Substitutions in a nanobody directed at an insect phosphotransferase

The site on this target, a phosphotransferase from Neoptera (possibly a single domain of it), posed a problem of mixed chemistry. Aspartates and hydrophobic side chains lay interspersed along one helix, next to a strand with backbone groups available for hydrogen bonding. A binder had to cover the nonpolar surface while accommodating the charges beside it. None of the binders described here was made or assayed, and all structures and binding effects are computed predictions.

Target sequence: MAVLRFGDKRGSFKNCKNVLEKLGIHGVSDQDCANVRYICECVTRRAAHLASAGVATLINKMNVESVTVGVDGTLYRKHPYFHDLMIDKILDLISPNVKAIDFI

Starting nanobody (VHH) sequence: QVQLVESGGGLVRPGGSLRLSCAASGSDFSGLDLGWYRQAPGKQRELVARISPSGYLSYADSVKGRFTISRDNAKNAVYLQMNSLKPEDTAVYYCNAVERGYTLLPYWGQGTQVTVSS

Predicted starting complex, target first:
Amino acid sequence: MAVLRFGDKRGSFKNCKNVLEKLGIHGVSDQDCANVRYICECVTRRAAHLASAGVATLINKMNVESVTVGVDGTLYRKHPYFHDLMIDKILDLISPNVKAIDFI
Amino acid sequence: QVQLVESGGGLVRPGGSLRLSCAASGSDFSGLDLGWYRQAPGKQRELVARISPSGYLSYADSVKGRFTISRDNAKNAVYLQMNSLKPEDTAVYYCNAVERGYTLLPYWGQGTQVTVSS
């Protein structure tokens, strides 16, 4: 299960410290939480980018003007901006000939 | 509907600079994903730079460090600052906008010619 979420605001690490203490990690500094948040963001971005590369490859191979994409998974459903991370990368990678992409 | 009008193209010598502008109308500009694409003769249209509503930036490897995309939501405009221009940057440059709702809907401008030649 993902231990840390993007729910913490910049400069406030209450949720991060609470989760780490629940895991038995004590004496957690603000710098420790900043590092953990960075690592979690890297992992999440990598997952979104890999999923987006797969989706974009399929869209481009279909060579159609309109496509419907279904995406699911725990990170997609629960991460506050996983969808936006995917859209960012999909738009980088898809053919300019595509006129509509529906997400379900 | 989103309407896009590009300006700022022209002829420039290698090493020179140009700034492209794109004015958008017809939708909530601040929510649009904005970008610049280019198409050289005989080639496919390719991504040059993209800026999302949240400030995500993407650049083609060939333009990193030389080109800068920016947006001004108050003016409903997106810009491409092109520095250190090379002959291979010669192309028609297209403004692109994408509505990011449940359906991604791209819109295109008519294009502006950029020519880099001695």

Residues are numbered sequentially along each chain, without an antibody numbering scheme. In the starting model, the binder's CDR1 and CDR2 faced the target helix around D88, L91 and D92. CDR3 reached from that helix to the target strand running from A100 to F103, and the framework touched target P96. Each mutant was built on the best design so far, initially the starting nanobody.

Mutant 1. In terms of predicted binding, Y56->F in CDR2 was a step backward from the starting design. The tyrosine had rested against target D88 and D92 and hydrogen-bonded to D92. The mutant could not be placed reliably on the target, so its contacts were unknown. A ring stripped of its hydroxyl may have been a poor match for such polar surroundings.

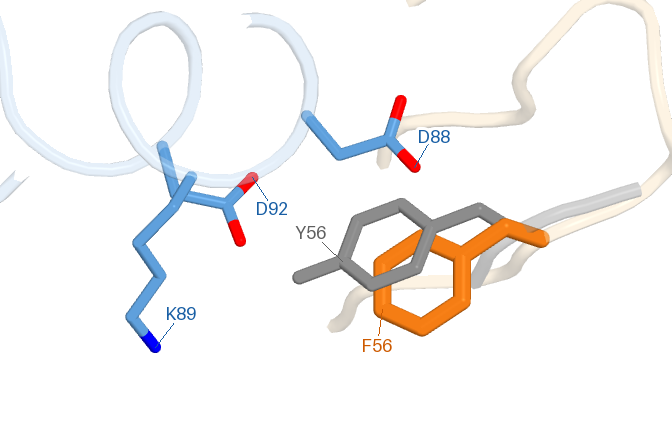
Y56->F near target D88, K89 and D92, with the old side chain in gray, the new one in orange and target residues in blue. Each close-up shows one of several predicted models, with close polar atoms joined by dashes; the text counts only contacts that most of the models share.

Mutant 2. The computed affinity of the D33->N mutant, changed in CDR1, came out ahead of the starting design. The aspartate had lain on target L91 with its negative charge close to that of target D88. Asparagine kept the L91 contact and hydrogen-bonded to D88, so a likely repulsion had become an attraction with little change in size. Elsewhere, binder G101 and Y102 engaged target H83, and Y102 settled against target F103, while a few contacts lapsed, including the salt bridge from binder R50 to target D92. The substitution was carried forward.

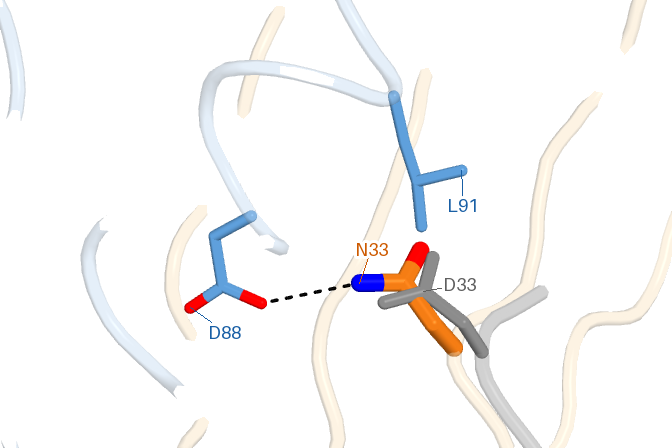
D33->N beside target D88 and L91.

Mutant 3. Compared with the best design so far, Y56->D in CDR2 was predicted to bind better. The tyrosine's contact with target D88 and hydrogen bond to D92 gave way to a salt bridge with target R45, and binder S58 came to rest against D92. The ring was thus dispensable, and an acid could apparently be useful on this acidic face when a positive partner was within reach. The design with N33 and D56 became the best so far.

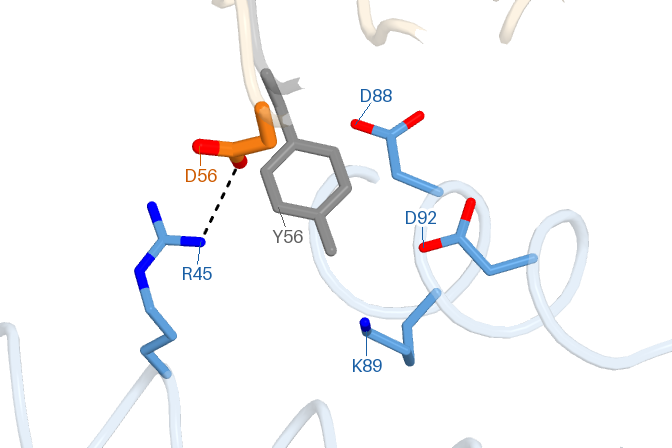
Y56->D with target R45, D88, K89 and D92.

Mutant 4. After R100->Y in CDR3, the binder showed a large loss in predicted affinity relative to the best design so far. The arginine had lain against target D84 and I87 and formed salt bridges with D84 and D88. Tyrosine touched all of these and hydrogen-bonded to D88, but a neutral ring could not pair with the charges, which probably mattered more. Binder D56 also ended up near the like charge of target D88.

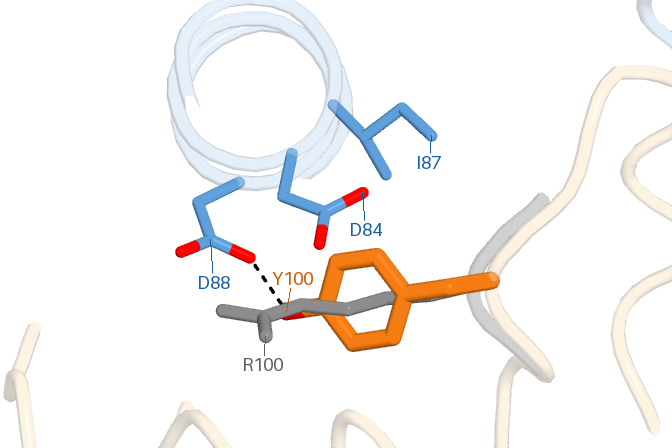
R100->Y with target D84, I87 and D88.

Mutant 5. The sequence containing the reversion N33->D was predicted to bind much more loosely than the best design so far. The asparagine had hydrogen-bonded to target D88 and touched L91, whereas the mutant yielded no dependable model of the complex. The result agreed with mutant 2 and suggested that a negative charge beside D88 remained unfavorable with D56 present.

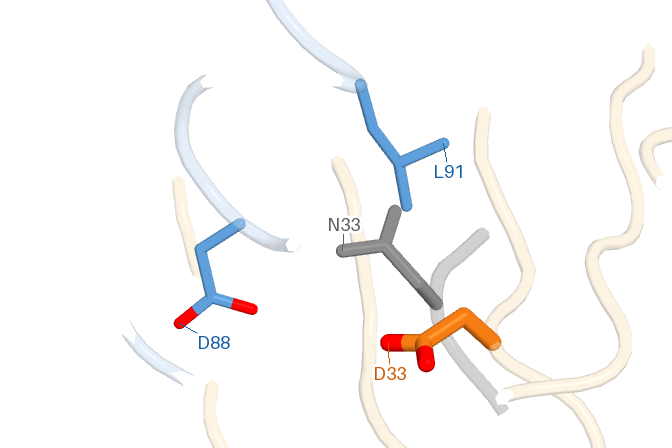
N33->D next to target D88 and L91.

Mutant 6. For modelled binding, G101->Y in CDR3 was a long step back from the best design so far. The glycine backbone had hydrogen-bonded to target H83. That bond was lost, and the tyrosine only grazed the histidine. Glycine permits backbone angles that strain other residues, and the loop may have relied on this freedom.

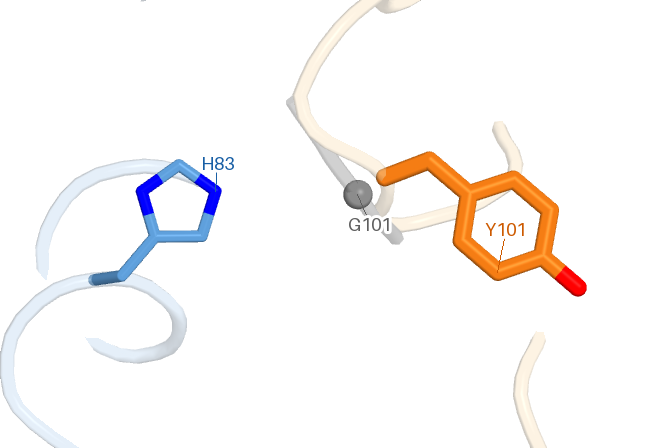
G101->Y beside target H83.

Mutant 7. The predicted affinity of the CDR3 mutant L104->F fell far behind that of the best design so far. The leucine had nestled among target I87, I101 and F103, its backbone hydrogen-bonded to that of I101. Phenylalanine kept the I101 interactions but touched target L91 in place of I87 and F103, and binder R100 also lost contact with I87. The larger, flat side chain seemed not to fit the space between helix and strand.

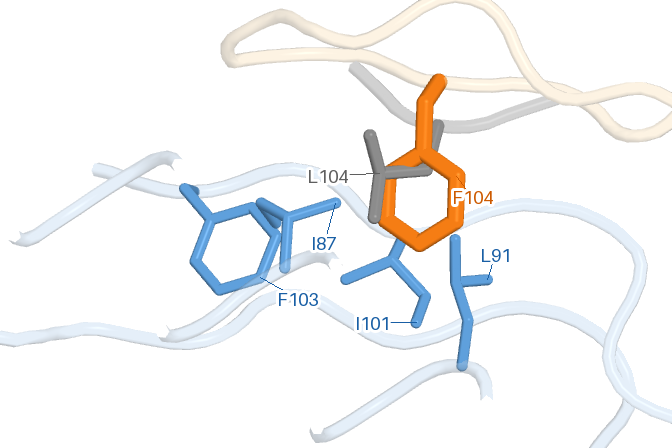
L104->F among target I87, L91, I101 and F103.

Mutant 8. Against the best design so far, L104->Q was computed to bind far worse. No trustworthy bound arrangement emerged to compare with the leucine's contacts at target I87, I101 and F103. Glutamine is of broadly similar size, so the likely cost was that of placing a polar amide among hydrophobic side chains.

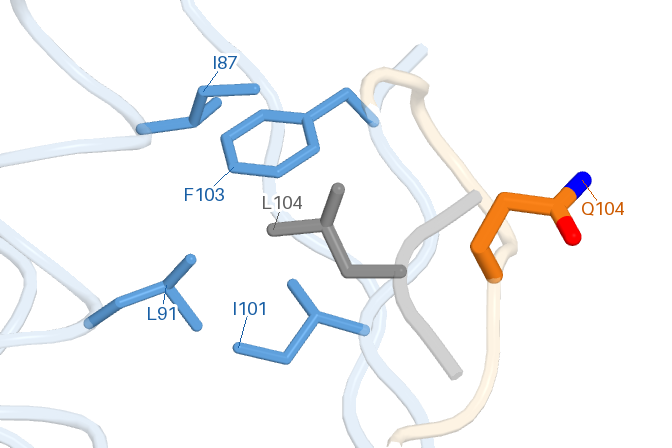
L104->Q laid onto the earlier design's pose, with target I87, L91, I101 and F103.

Mutant 9. With R50->L in CDR2, predicted affinity dropped steeply from that of the best design so far. The arginine's only contact had been with target L91, which leucine might have been expected to suit, yet the mutant's position on the target was left uncertain. The contacts did not explain the loss, although a positive charge near the acidic helix may have helped without a direct salt bridge.

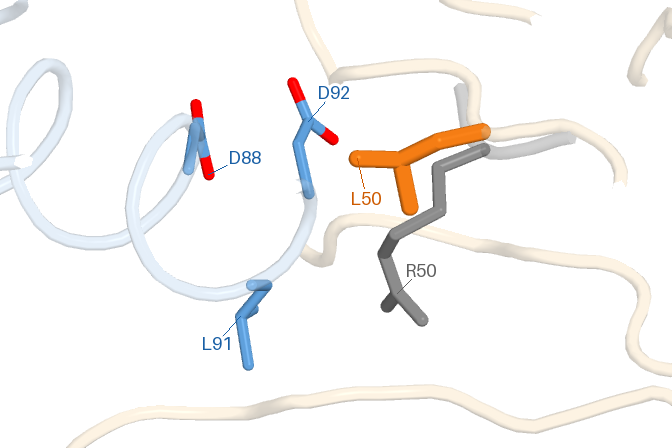
R50->L laid onto the earlier design's pose, with target D88, L91 and D92.

Mutant 10. The sequence carrying V98->T in CDR3 bound far more weakly in the prediction than the best design so far. Threonine lay against target L91 just as valine had, and the only contact lost was between binder R100 and target I87. Since the residues are nearly identical in shape, the penalty plausibly came from putting a hydroxyl in place of a methyl at a nonpolar surface.

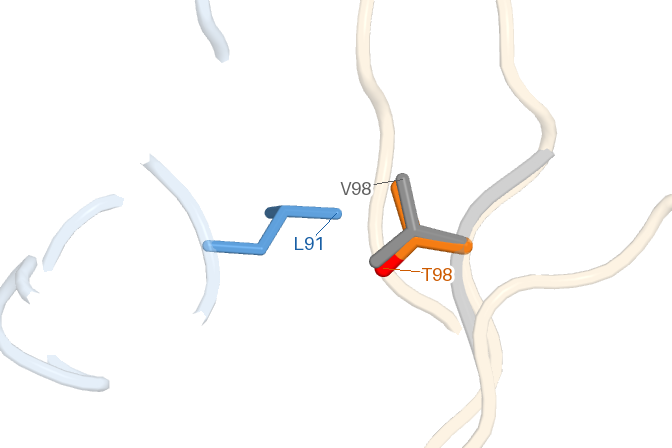
V98->T against target L91.

Mutant 11. In terms of predicted binding, L104->V was a setback relative to the best design so far, though a milder one than phenylalanine or glutamine. Valine retained the contacts with target I87 and F103 and the backbone hydrogen bond to I101, but no longer packed against I101. It probably had the appropriate chemistry and too little reach to fill the space.

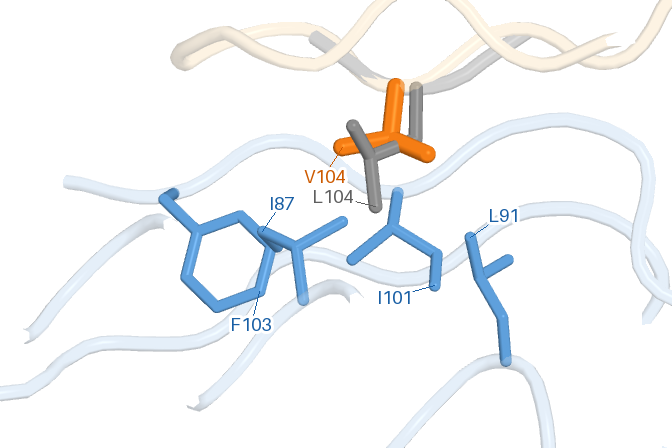
L104->V among target I87, L91, I101 and F103.

Mutant 12. The expected affinity of the R100->N mutant came out well below that of the best design so far. Asparagine still touched target I87 and hydrogen-bonded to D88, but the salt bridges to D84 and D88 were gone, and binder D56 again lay near D88. As with tyrosine, a neutral hydrogen bond appeared to be a poor replacement for charge pairing.

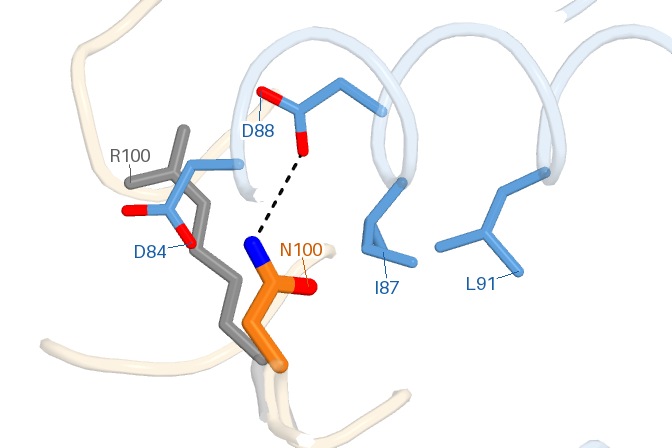
R100->N with target D84, I87, D88 and L91.

Mutant 13. Relative to the best design so far, L105->I in CDR3 was predicted to bind about equally well. The leucine had rested on target A100, whereas isoleucine merely brushed target K99, and binder R50 gained a contact with target D92. The A100 contact was perhaps minor, or its loss was offset. The leucine was retained.

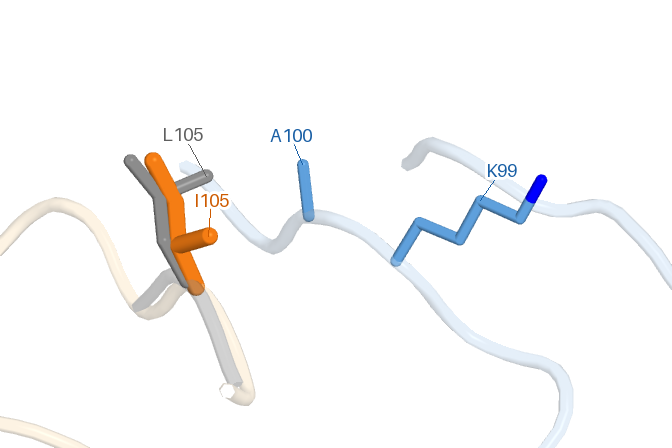
L105->I near target K99 and A100.

Mutant 14. Following R100->T, the binder lost much of its computed affinity relative to the best design so far. Short and uncharged, threonine kept the contact with target I87 but engaged neither D84 nor D88. The disturbance seemed to spread along CDR3, as binder Y102 and L105 ceased to pack against target F103 and A100, respectively.

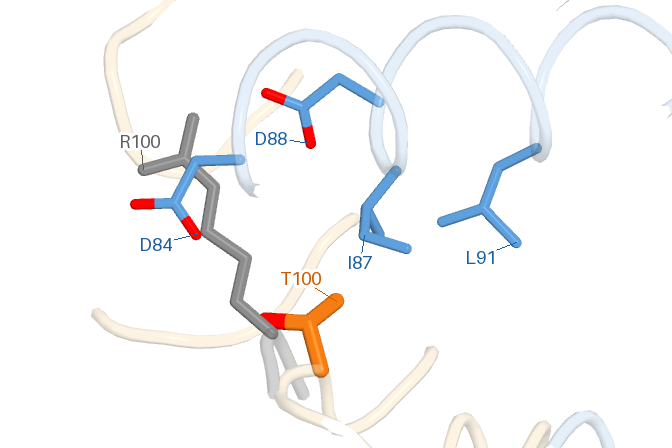
R100->T with target D84, I87, D88 and L91.

Mutant 15. The sequence containing Y102->R in CDR3 was modelled as binding more loosely than the best design so far. The tyrosine had lain against target H83 and F103, with a hydrogen bond between its backbone and that of F103. Arginine preserved the F103 interactions but lost H83, and binder R100 slipped off target I87. The added charge found no salt bridge, and an aromatic ring probably suited these neighbors better.

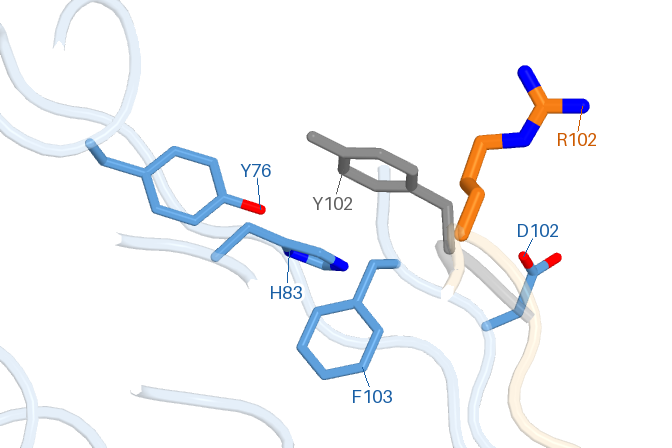
Y102->R with target Y76, H83, D102 and F103.

Mutant 16. As to predicted binding, R100->I was a major step down from the best design so far. The complex could not be modelled with confidence. Isoleucine might have complemented target I87, but it had no means of reproducing the arginine's salt bridges to D84 and D88.

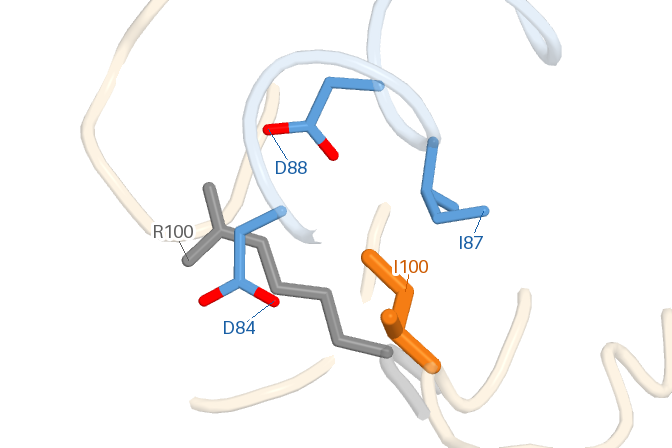
R100->I near target D84, I87 and D88.

Mutant 17. In computed affinity, the Y102->D mutant trailed the best design so far. The backbone hydrogen bond to target F103 survived, but the side-chain contacts with target H83 and F103 did not. Substitutions of either charge had now kept that bond and still fared worse, which pointed to a contribution from the tyrosine side chain itself.

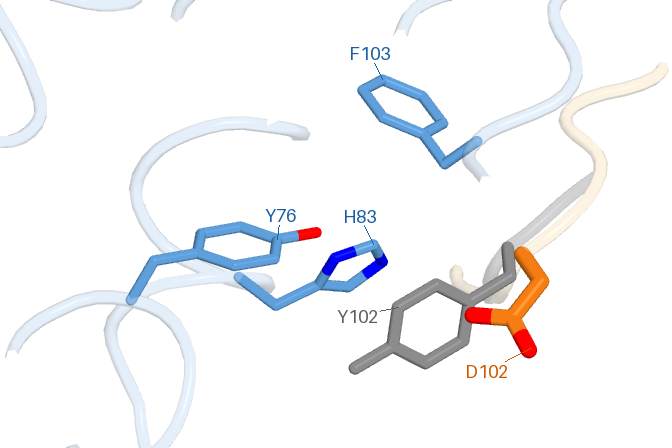
Y102->D with target Y76, H83 and F103.

Mutant 18. Set against the best design so far, R100->K was predicted to bind worse, though by less than the neutral replacements. Lysine lay along target D84, I87 and D88 and kept the salt bridge to D88, but not that to D84. Positive charge evidently supplied part of what was needed, while arginine's broad guanidinium group was probably better able to span the aspartates.

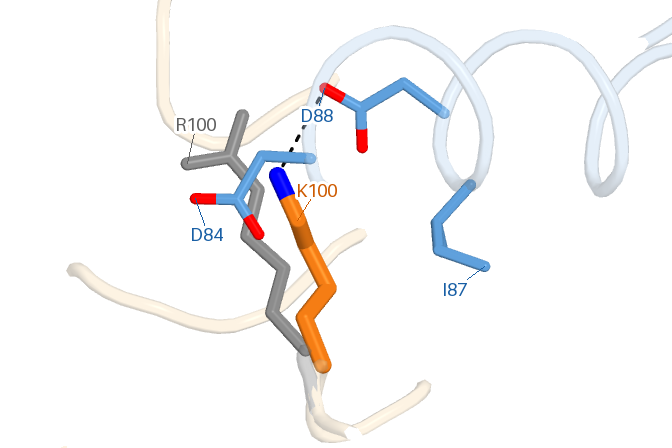
R100->K with target D84, I87 and D88.

Mutant 19. After P106->N in CDR3, predicted affinity was sharply lower than for the best design so far. The proline had rested against target K99. Asparagine instead hydrogen-bonded to the backbone of target V98, and binder L105 lost its contact with target A100. The new bond apparently did not make up for the packing and loop rigidity that proline had provided.

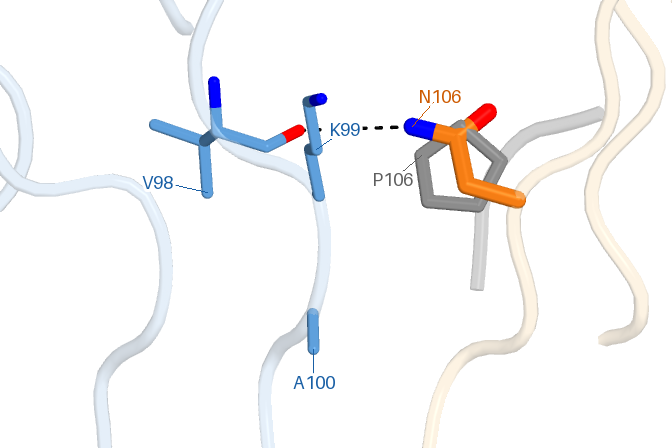
P106->N with target V98, K99 and A100.

The best design overall was mutant 3, which carried D33->N/Y56->D. It was predicted to bind far better than the starting nanobody, and its modelled interface was of moderate confidence.

Final sequence: QVQLVESGGGLVRPGGSLRLSCAASGSDFSGLNLGWYRQAPGKQRELVARISPSGDLSYADSVKGRFTISRDNAKNAVYLQMNSLKPEDTAVYYCNAVERGYTLLPYWGQGTQVTVSS

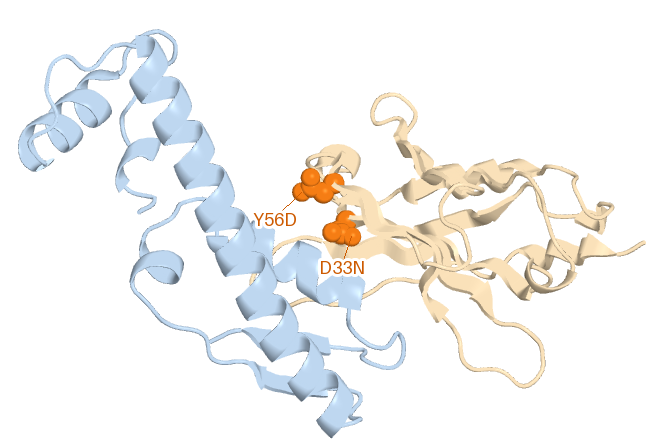
The whole final complex, with the target in pale blue, the binder in pale orange and the side chains that differ from the start as orange spheres.

Along the target's helix, the predictions favored close matching of charge. Binder position 100 was best served by arginine, bridging target D84 and D88; lysine was a partial substitute and every neutral residue tried was poor. Position 33 favored a neutral amide, able to donate a hydrogen bond to D88, over an acid. Position 56 favored an aspartate paired with target R45 over an aromatic ring, and position 50 favored arginine over leucine for reasons that remained unclear.

On the nonpolar surface, the predictions favored leucine at binder position 104, between target I87, I101 and F103, and valine at 98 against target L91. The rest of CDR3 did best with glycine at 101, tyrosine at 102 against target H83 and F103, and proline at 106, while 105 accepted leucine or isoleucine. The predicted liabilities were a negative charge beside target D88, loss of the positive charge at binder position 100, polar groups at 98 or 104, a larger or smaller side chain at 104, a charged residue at 102, and replacement of the loop's glycine or proline.